# Substitutions in a helical minibinder against a Chelatococcus TNase-like protein

The surface covered by this binder was a largely hydrophobic patch of β-strands, with an exposed tryptophan at one edge and a phenylalanine-bearing loop nearby. It belongs to a TNase-like domain-containing protein from Chelatococcus, of which the sequence below may be one domain.

Target: MERSEIPAAVSVRGVAQRGTFAAEVLRVVDGDTIEARVAVWPGHEIRTKVRIAGLDAPERAGRCREERRAAQAAHEALARLVRDGGIVLSQVQPDKYFGRVVARVFDAKDQDVGALLREAGHARAYAGGRRDSWCNGQAQHRDPPVTPMRQG

Starting 68-residue minibinder: GEEEEEEEGEENSEEMIIELKEQKEEVAEILKKLIKLLKNASPEEREELINAIEFNIIVYINLKMALQ

Co-folded model of the target and the binder:
Amino acid sequence: MERSEIPAAVSVRGVAQRGTFAAEVLRVVDGDTIEARVAVWPGHEIRTKVRIAGLDAPERAGRCREERRAAQAAHEALARLVRDGGIVLSQVQPDKYFGRVVARVFDAKDQDVGALLREAGHARAYAGGRRDSWCNGQAQHRDPPVTPMRQG
Amino acid sequence: GEEEEEEEGEENSEEMIIELKEQKEEVAEILKKLIKLLKNASPEEREELINAIEFNIIVYINLKMALQ
């Protein structure tokens, strides 16, 4: 009889968690990226930027006001979620941009920070592929022009 | 004015390069220690050590590329 049927890739709170690293948040860079001091082994720490995995977050340099506002809100939300400073990283992967890694991030209450950001509407789930716009460019219902031009 | 900004910028770049080199050396030393630990690791410790080594390799590569 096997003692555990839990896949090794699944992180279980309170058990020896393979692929997890405790870290201290140094600062929040934007709505999906933090800088952290990561405990990579007892007595050993490194400093790196961490992009939260699986998210499509609005950009601060977005082309529309809605996206820029959403980016600011996401930054503030992430800052509140990690205000206690302690986090846990799992499923760490290289990022296409040097100087940072991609990981799942859990807060001090063992809550998935990426999931919390998505639930609050500050980010969308992203697993690759196309990204929907953060800009609200709707044209489904438009009234005809009813007012002649007036110079003001 | 402008001379102060140029000096500050150059000084920051040089200090940043020094810090990156030091951090890369620290990560390399961590990797050596982890690999040594792996040789005598129990089956349970082995998986955690491999994960830590992989993390440090990622960081090392990022630092190496940042210094190019």

Every structure and outcome here was predicted by a computer model, and none was measured.

At the start, binder helix 2 lay against target W41, H44 and I46, while helix 3 crossed the strands and reached target F98. Each step changed the parent sequence, meaning the best design so far, and only predicted gains were carried forward. All substitutions were in the binder.

## 1. L49R, F55H and A66M

In helix 3, L49 touched target W41, A66 touched target F98, and F55 sat among target F21, V38, V40, I46, L89 and V92. The result was a predicted loss, with no reliable placement of the binder. Polar groups probably suited these greasy sites poorly, though no single substitution could be blamed.

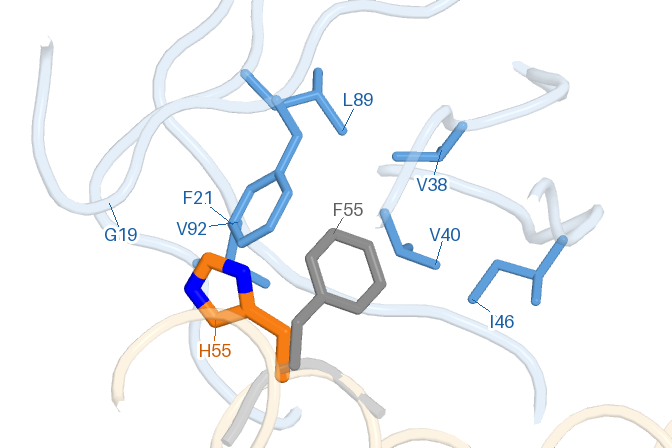
F55H laid onto the earlier pose, with the old side chain gray, the new one orange, and target residues including F21, V40 and I46 blue. Each close-up shows one of several predicted models, with close polar atoms joined by dashes; only those that persist from model to model count as bonds in the text.

## 2. Q23L, L34F and L37R

On helix 2, Q23 grazed target R47, while L34 and L37 rested on target W41. Predicted binding hardly changed. The binder docked differently, with L23 on target Q93 and both F34 and R37 on target F98, apparently exchanging one arrangement for a comparable one.

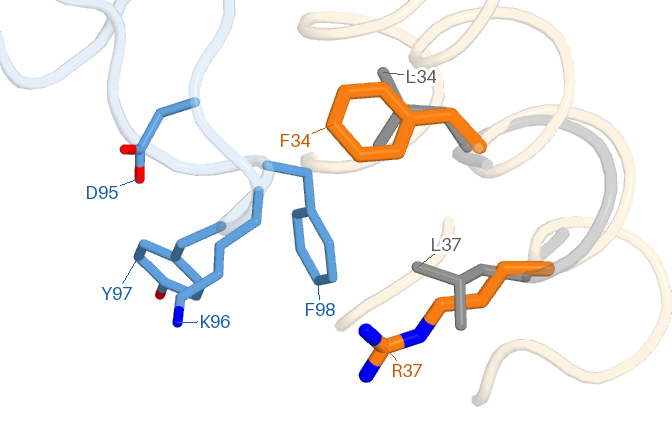
L34F and L37R near target Y97 and F98, with the old binder laid onto the new pose.

## 3. G1S and K32R

Neither G1, at the N-terminus, nor K32, in helix 2, had a lasting target contact. The modelled interaction got stronger, and both substitutions were kept. In a shifted pose, R32 formed a salt bridge with target E5, L31 met target M1, and I35 and L38 met target P7. Arginine pairs well with carboxylates, making it a plausible contributor, but it was not tested alone.

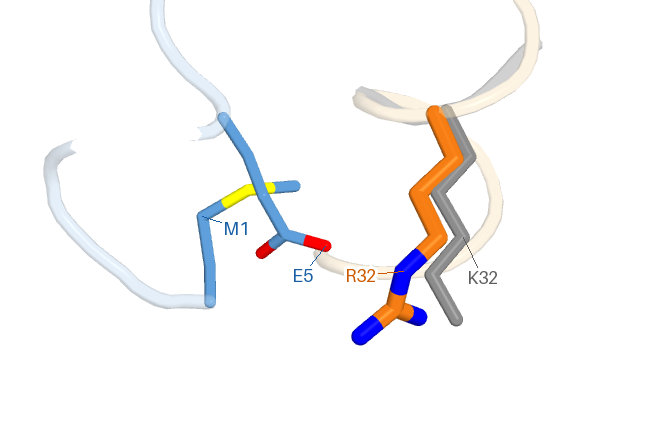
K32R beside target M1 and E5, with the old binder laid onto the new pose.

## 4. E19K

E19, in helix 2, had no regular partner on the target. Reversing its charge was predicted to be neutral. K19 found no partner either, which may explain the tolerance, although binder I50 left target V10.

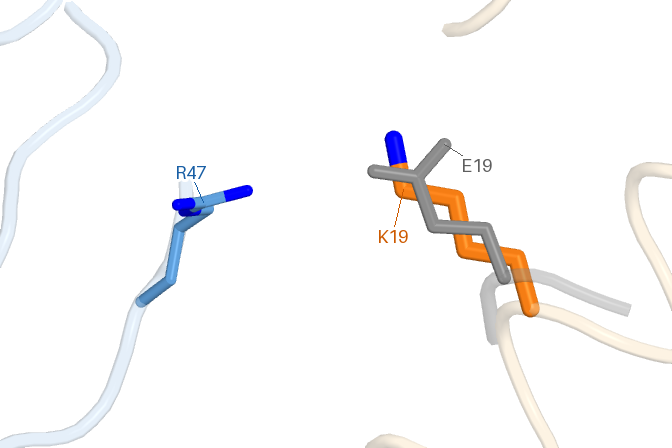
E19K shown with target R47.

## 5. I35L, E45S and I57V

I35 leaned on target P7; in helix 3, E45 brushed target W41 and I57 touched target I6. The modelled interaction stayed about level. V57 reached target I6 and V12, L35 retained target P7, and I30 gained target I46. Contacts lost by binder L38, I50 and I58 may have offset the additions.

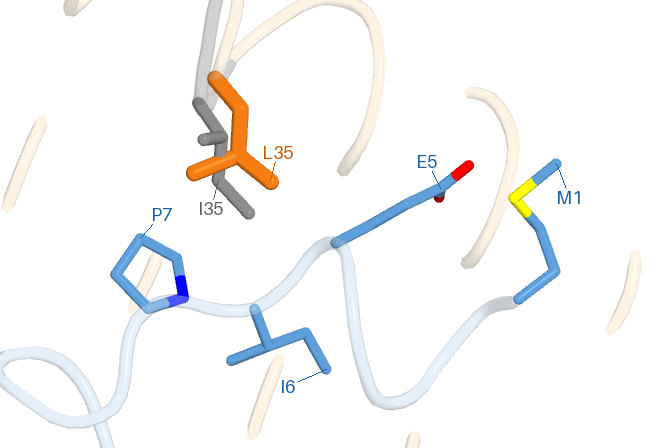
I35L with target M1, E5, I6 and P7.

## 6. I35L

Here only I35, the helix 2 neighbour of target P7, was replaced. No real change in binding was predicted. The binder shifted, L35 and L38 came off target P7, and L31 and Y60 lost target M1, suggesting that these N-terminal contacts contributed little.

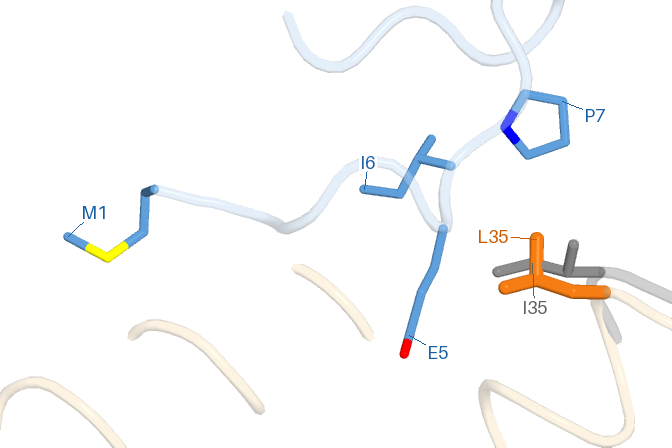
I35L near target M1, E5, I6 and P7.

## 7. N51P

N51, in helix 3, lay against target G19 and made a backbone hydrogen bond to target Q17. Proline brought a predicted gain and joined the parent sequence. P51 kept the packing but lost the hydrogen bond. As the binder moved, E19 formed a salt bridge with target R47 and N62 reached target F98. Proline often bends helices, so the benefit may have come from repositioning.

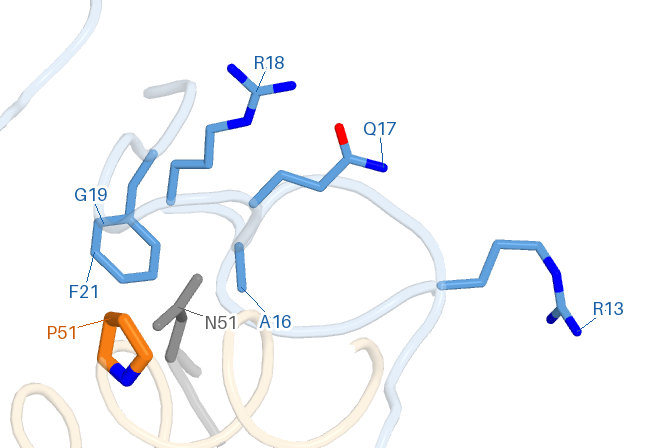
N51P among target Q17, R18, G19 and F21.

## 8. I35N and I50K

I35 contacted target P7, whereas I50, in helix 3, had no persistent target contact. The predicted effect was strongly negative, and no dependable complex emerged. Replacing two isoleucines with polar residues may have disturbed the binder's own helix packing.

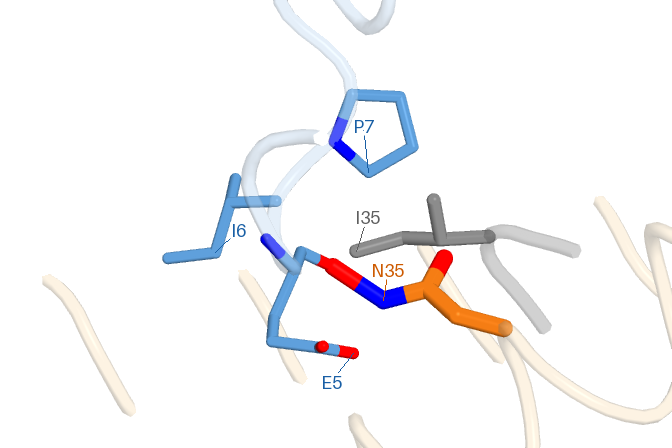
I35N beside target E5, I6 and P7.

## 9. L38M and I58W

L38, in helix 2, touched target P7, and I58, in helix 3, touched target Q93 and P94. This pair was expected to hurt badly. The binder could not be placed with confidence, so it is only a guess that tryptophan was too bulky against that loop.

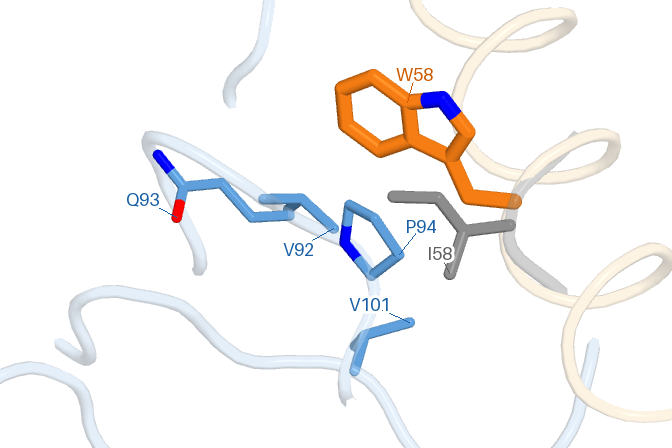
I58W with target V92, Q93, P94 and V101.

## 10. E48A

In this parent sequence, helix 3 residue E48 had no stable target contact. Alanine left predicted binding essentially unchanged. A48 met target W41 in a shifted pose, but a methyl group presumably buried too little surface to matter.

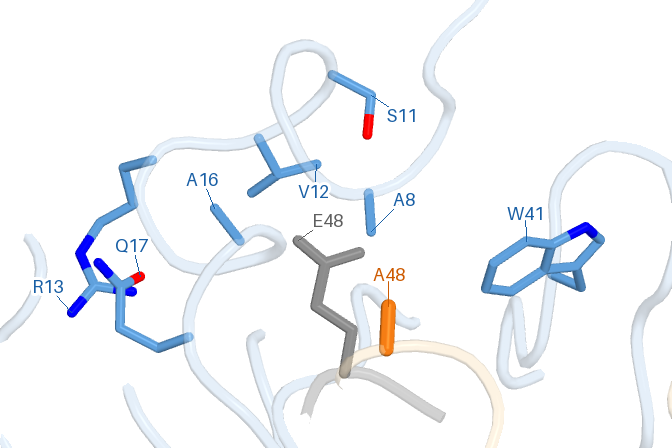
E48A with target residues including V12, R13 and W41.

## 11. M65K

M65, late in helix 3, rested against target F98. With lysine, the modelled interaction got weaker. The pose moved and K65 held no target contact, so losing the packing against the aromatic ring was a likely cause.

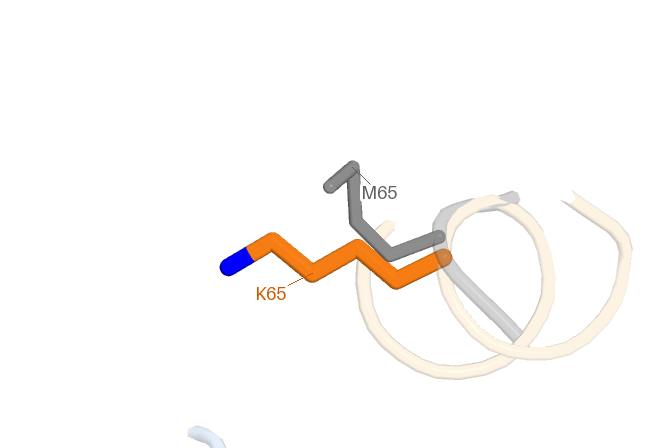
M65K with the old binder laid onto the new pose and no target residue close enough to draw.

## 12. E45Q

E45, in helix 3, now lacked a consistent target contact. Its amide counterpart gave a predicted loss. Q45 also had no partner, but the binder shifted, regaining target M1 while N62 left target F98. Local contacts did not explain the result.

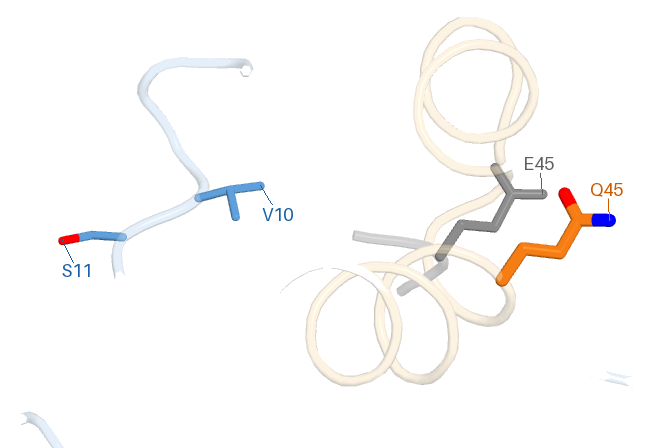
E45Q near target V10 and S11.

## 13. I30R, F55Y and K64R

I30, in helix 2, touched target H44. In helix 3, F55 filled the hydrophobic site around target F21 and V92, and K64 had no regular partner. A large predicted loss followed, leaving the pose uncertain. Burying tyrosine's hydroxyl, or putting a charge at position 30, could have been responsible.

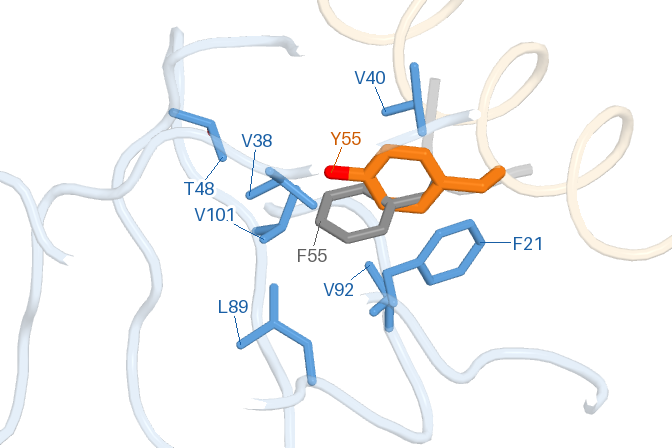
F55Y among target residues including F21, V40, V92 and V101.

## 14. E45Y

E45, still without a lasting target contact, became an aromatic residue. The modelled interaction got much weaker. Y45 did not engage the target, and the shifted binder lost its E19 salt bridge to target R47 and its N62 packing against target F98, despite new contacts elsewhere. Since serine had been tolerated in step 5, in a different background, an indirect effect on pose seemed likelier than a strict need for charge.

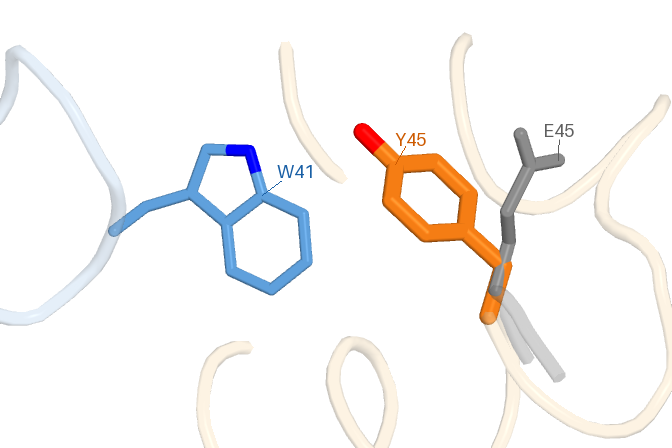
E45Y near target W41, with the old binder laid onto the new pose.

## 15. Q23N, F55L and N62Q

Q23 only skimmed target R47, F55 occupied the hydrophobic site, and N62, in helix 3, touched target F98 and hydrogen-bonded to the backbone of target R100. The predicted effect was strongly positive, and all three were carried forward.

N23 packed against target R47 and hydrogen-bonded to its backbone, while binder E26 gained a salt bridge to it. The smaller L55 retained target F21, V40, I46 and V92. Q62 nestled into the target loop, hydrogen-bonding to the backbones of D95, G99 and R100. Glutamine's extra reach and leucine's smaller bulk may have let the helices seat better, but their contributions were not separated.

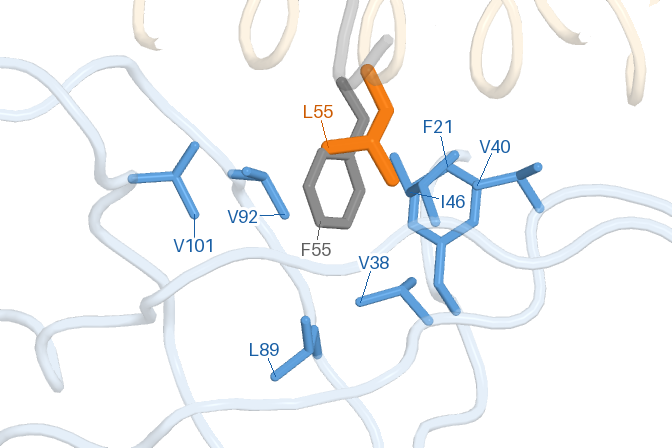
F55L among target residues including F21, V40, I46 and V92.

## 16. M65K

In the new parent sequence, M65 still lay on target F98. This time lysine made little predicted difference. Unlike in step 11, K65 stayed against the ring, probably through its aliphatic stem, although Q62 lost its own contact there.

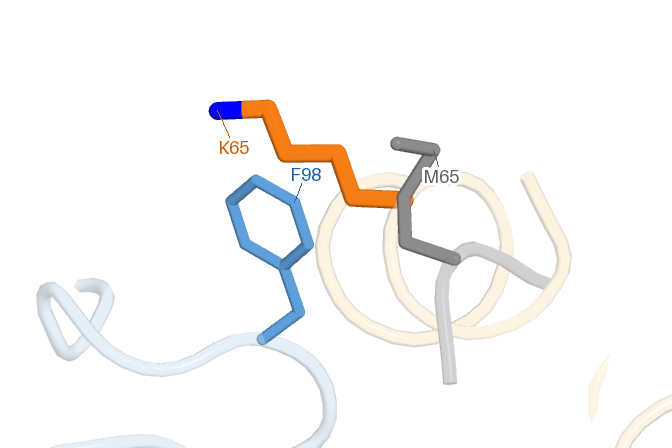
M65K beside target F98.

## 17. Q62R

Q62 touched target P94 and F98 and hydrogen-bonded to the backbones of target D95, G99 and R100. Arginine was expected to hurt severely, and it yielded no trustworthy pose. It is longer and cannot accept hydrogen bonds as an amide does, so it probably did not fit the loop.

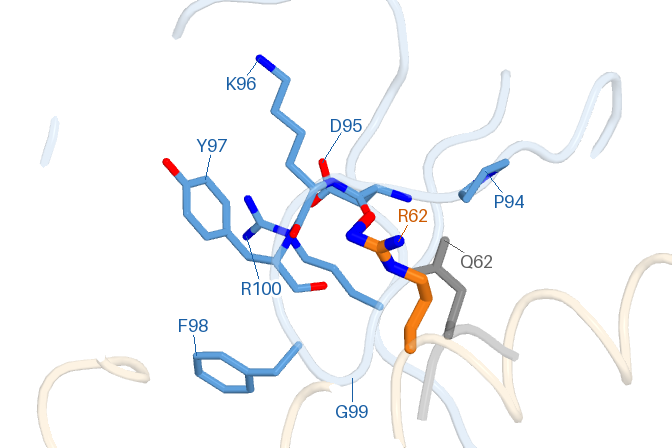
Q62R at the target loop from P94 to R100.

## 18. P43A

P43, early in helix 3, made no sustained target contact. Predicted binding held steady. A43 also stayed clear of the target, consistent with a position outside the interface.

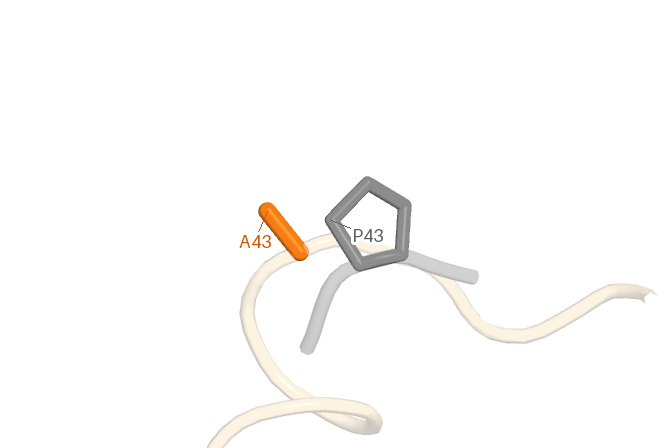
P43A, with no target residue near enough to draw.

## 19. E7A and N23D

E7, in helix 1, had no regular target partner, while N23 hydrogen-bonded to the backbone of target R47. Together the substitutions caused a large predicted loss. D23 made only glancing contact, and E26 lost its salt bridge to target R47. Aspartate lacks asparagine's side-chain hydrogen-bond donor, a plausible cause, though E7A could not be excluded.

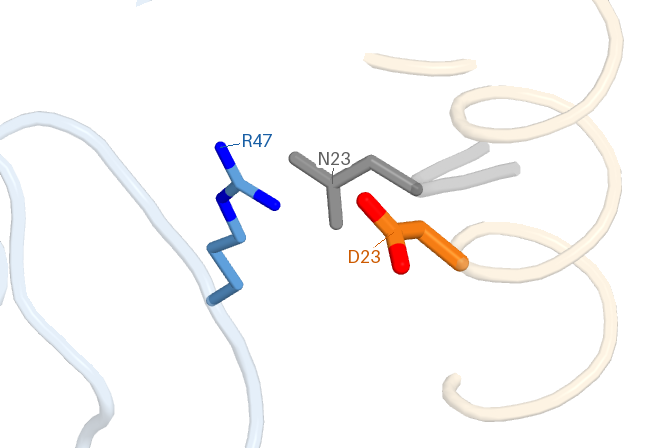
N23D beside target R47.

## What the predictions favored

The best design came from step 15. It carried G1S, Q23N, K32R, N51P, F55L and N62Q, had a confidently modelled interface, and was predicted to bind far better than the start.

Final sequence: SEEEEEEEGEENSEEMIIELKENKEEVAEILRKLIKLLKNASPEEREELIPAIELNIIVYIQLKMALQ

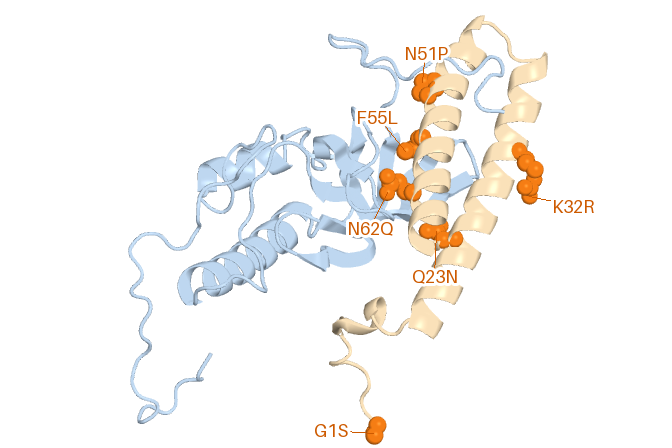
The final complex, with the target pale blue, the binder pale orange, and side chains that differ from the start as orange spheres.

The predictions favored a hydrophobic centre, with binder L55 among target F21, V40, I46 and V92, and V27, I30 and V59 also covering target I46. Around it, binder L34, L37 and L49 met target W41, I58 met target P94, and M65 and A66 met target F98.

At the edges, they favored neutral amides that could bond to the target backbone: Q62 in the loop and N23 at target R47, whose charge was paired with binder E19 and E26. Proline at 51 appeared to help through the pose, while R32's salt bridge did not persist in the final model.

The predictions argued against arginine at 62 and glutamine or tyrosine at 45. Less certainly, because they came in combinations, they disfavored polar rings at 55, tryptophan at 58, aspartate at 23, and polar replacements for the hydrophobic residues at 30, 35, 49 and 50.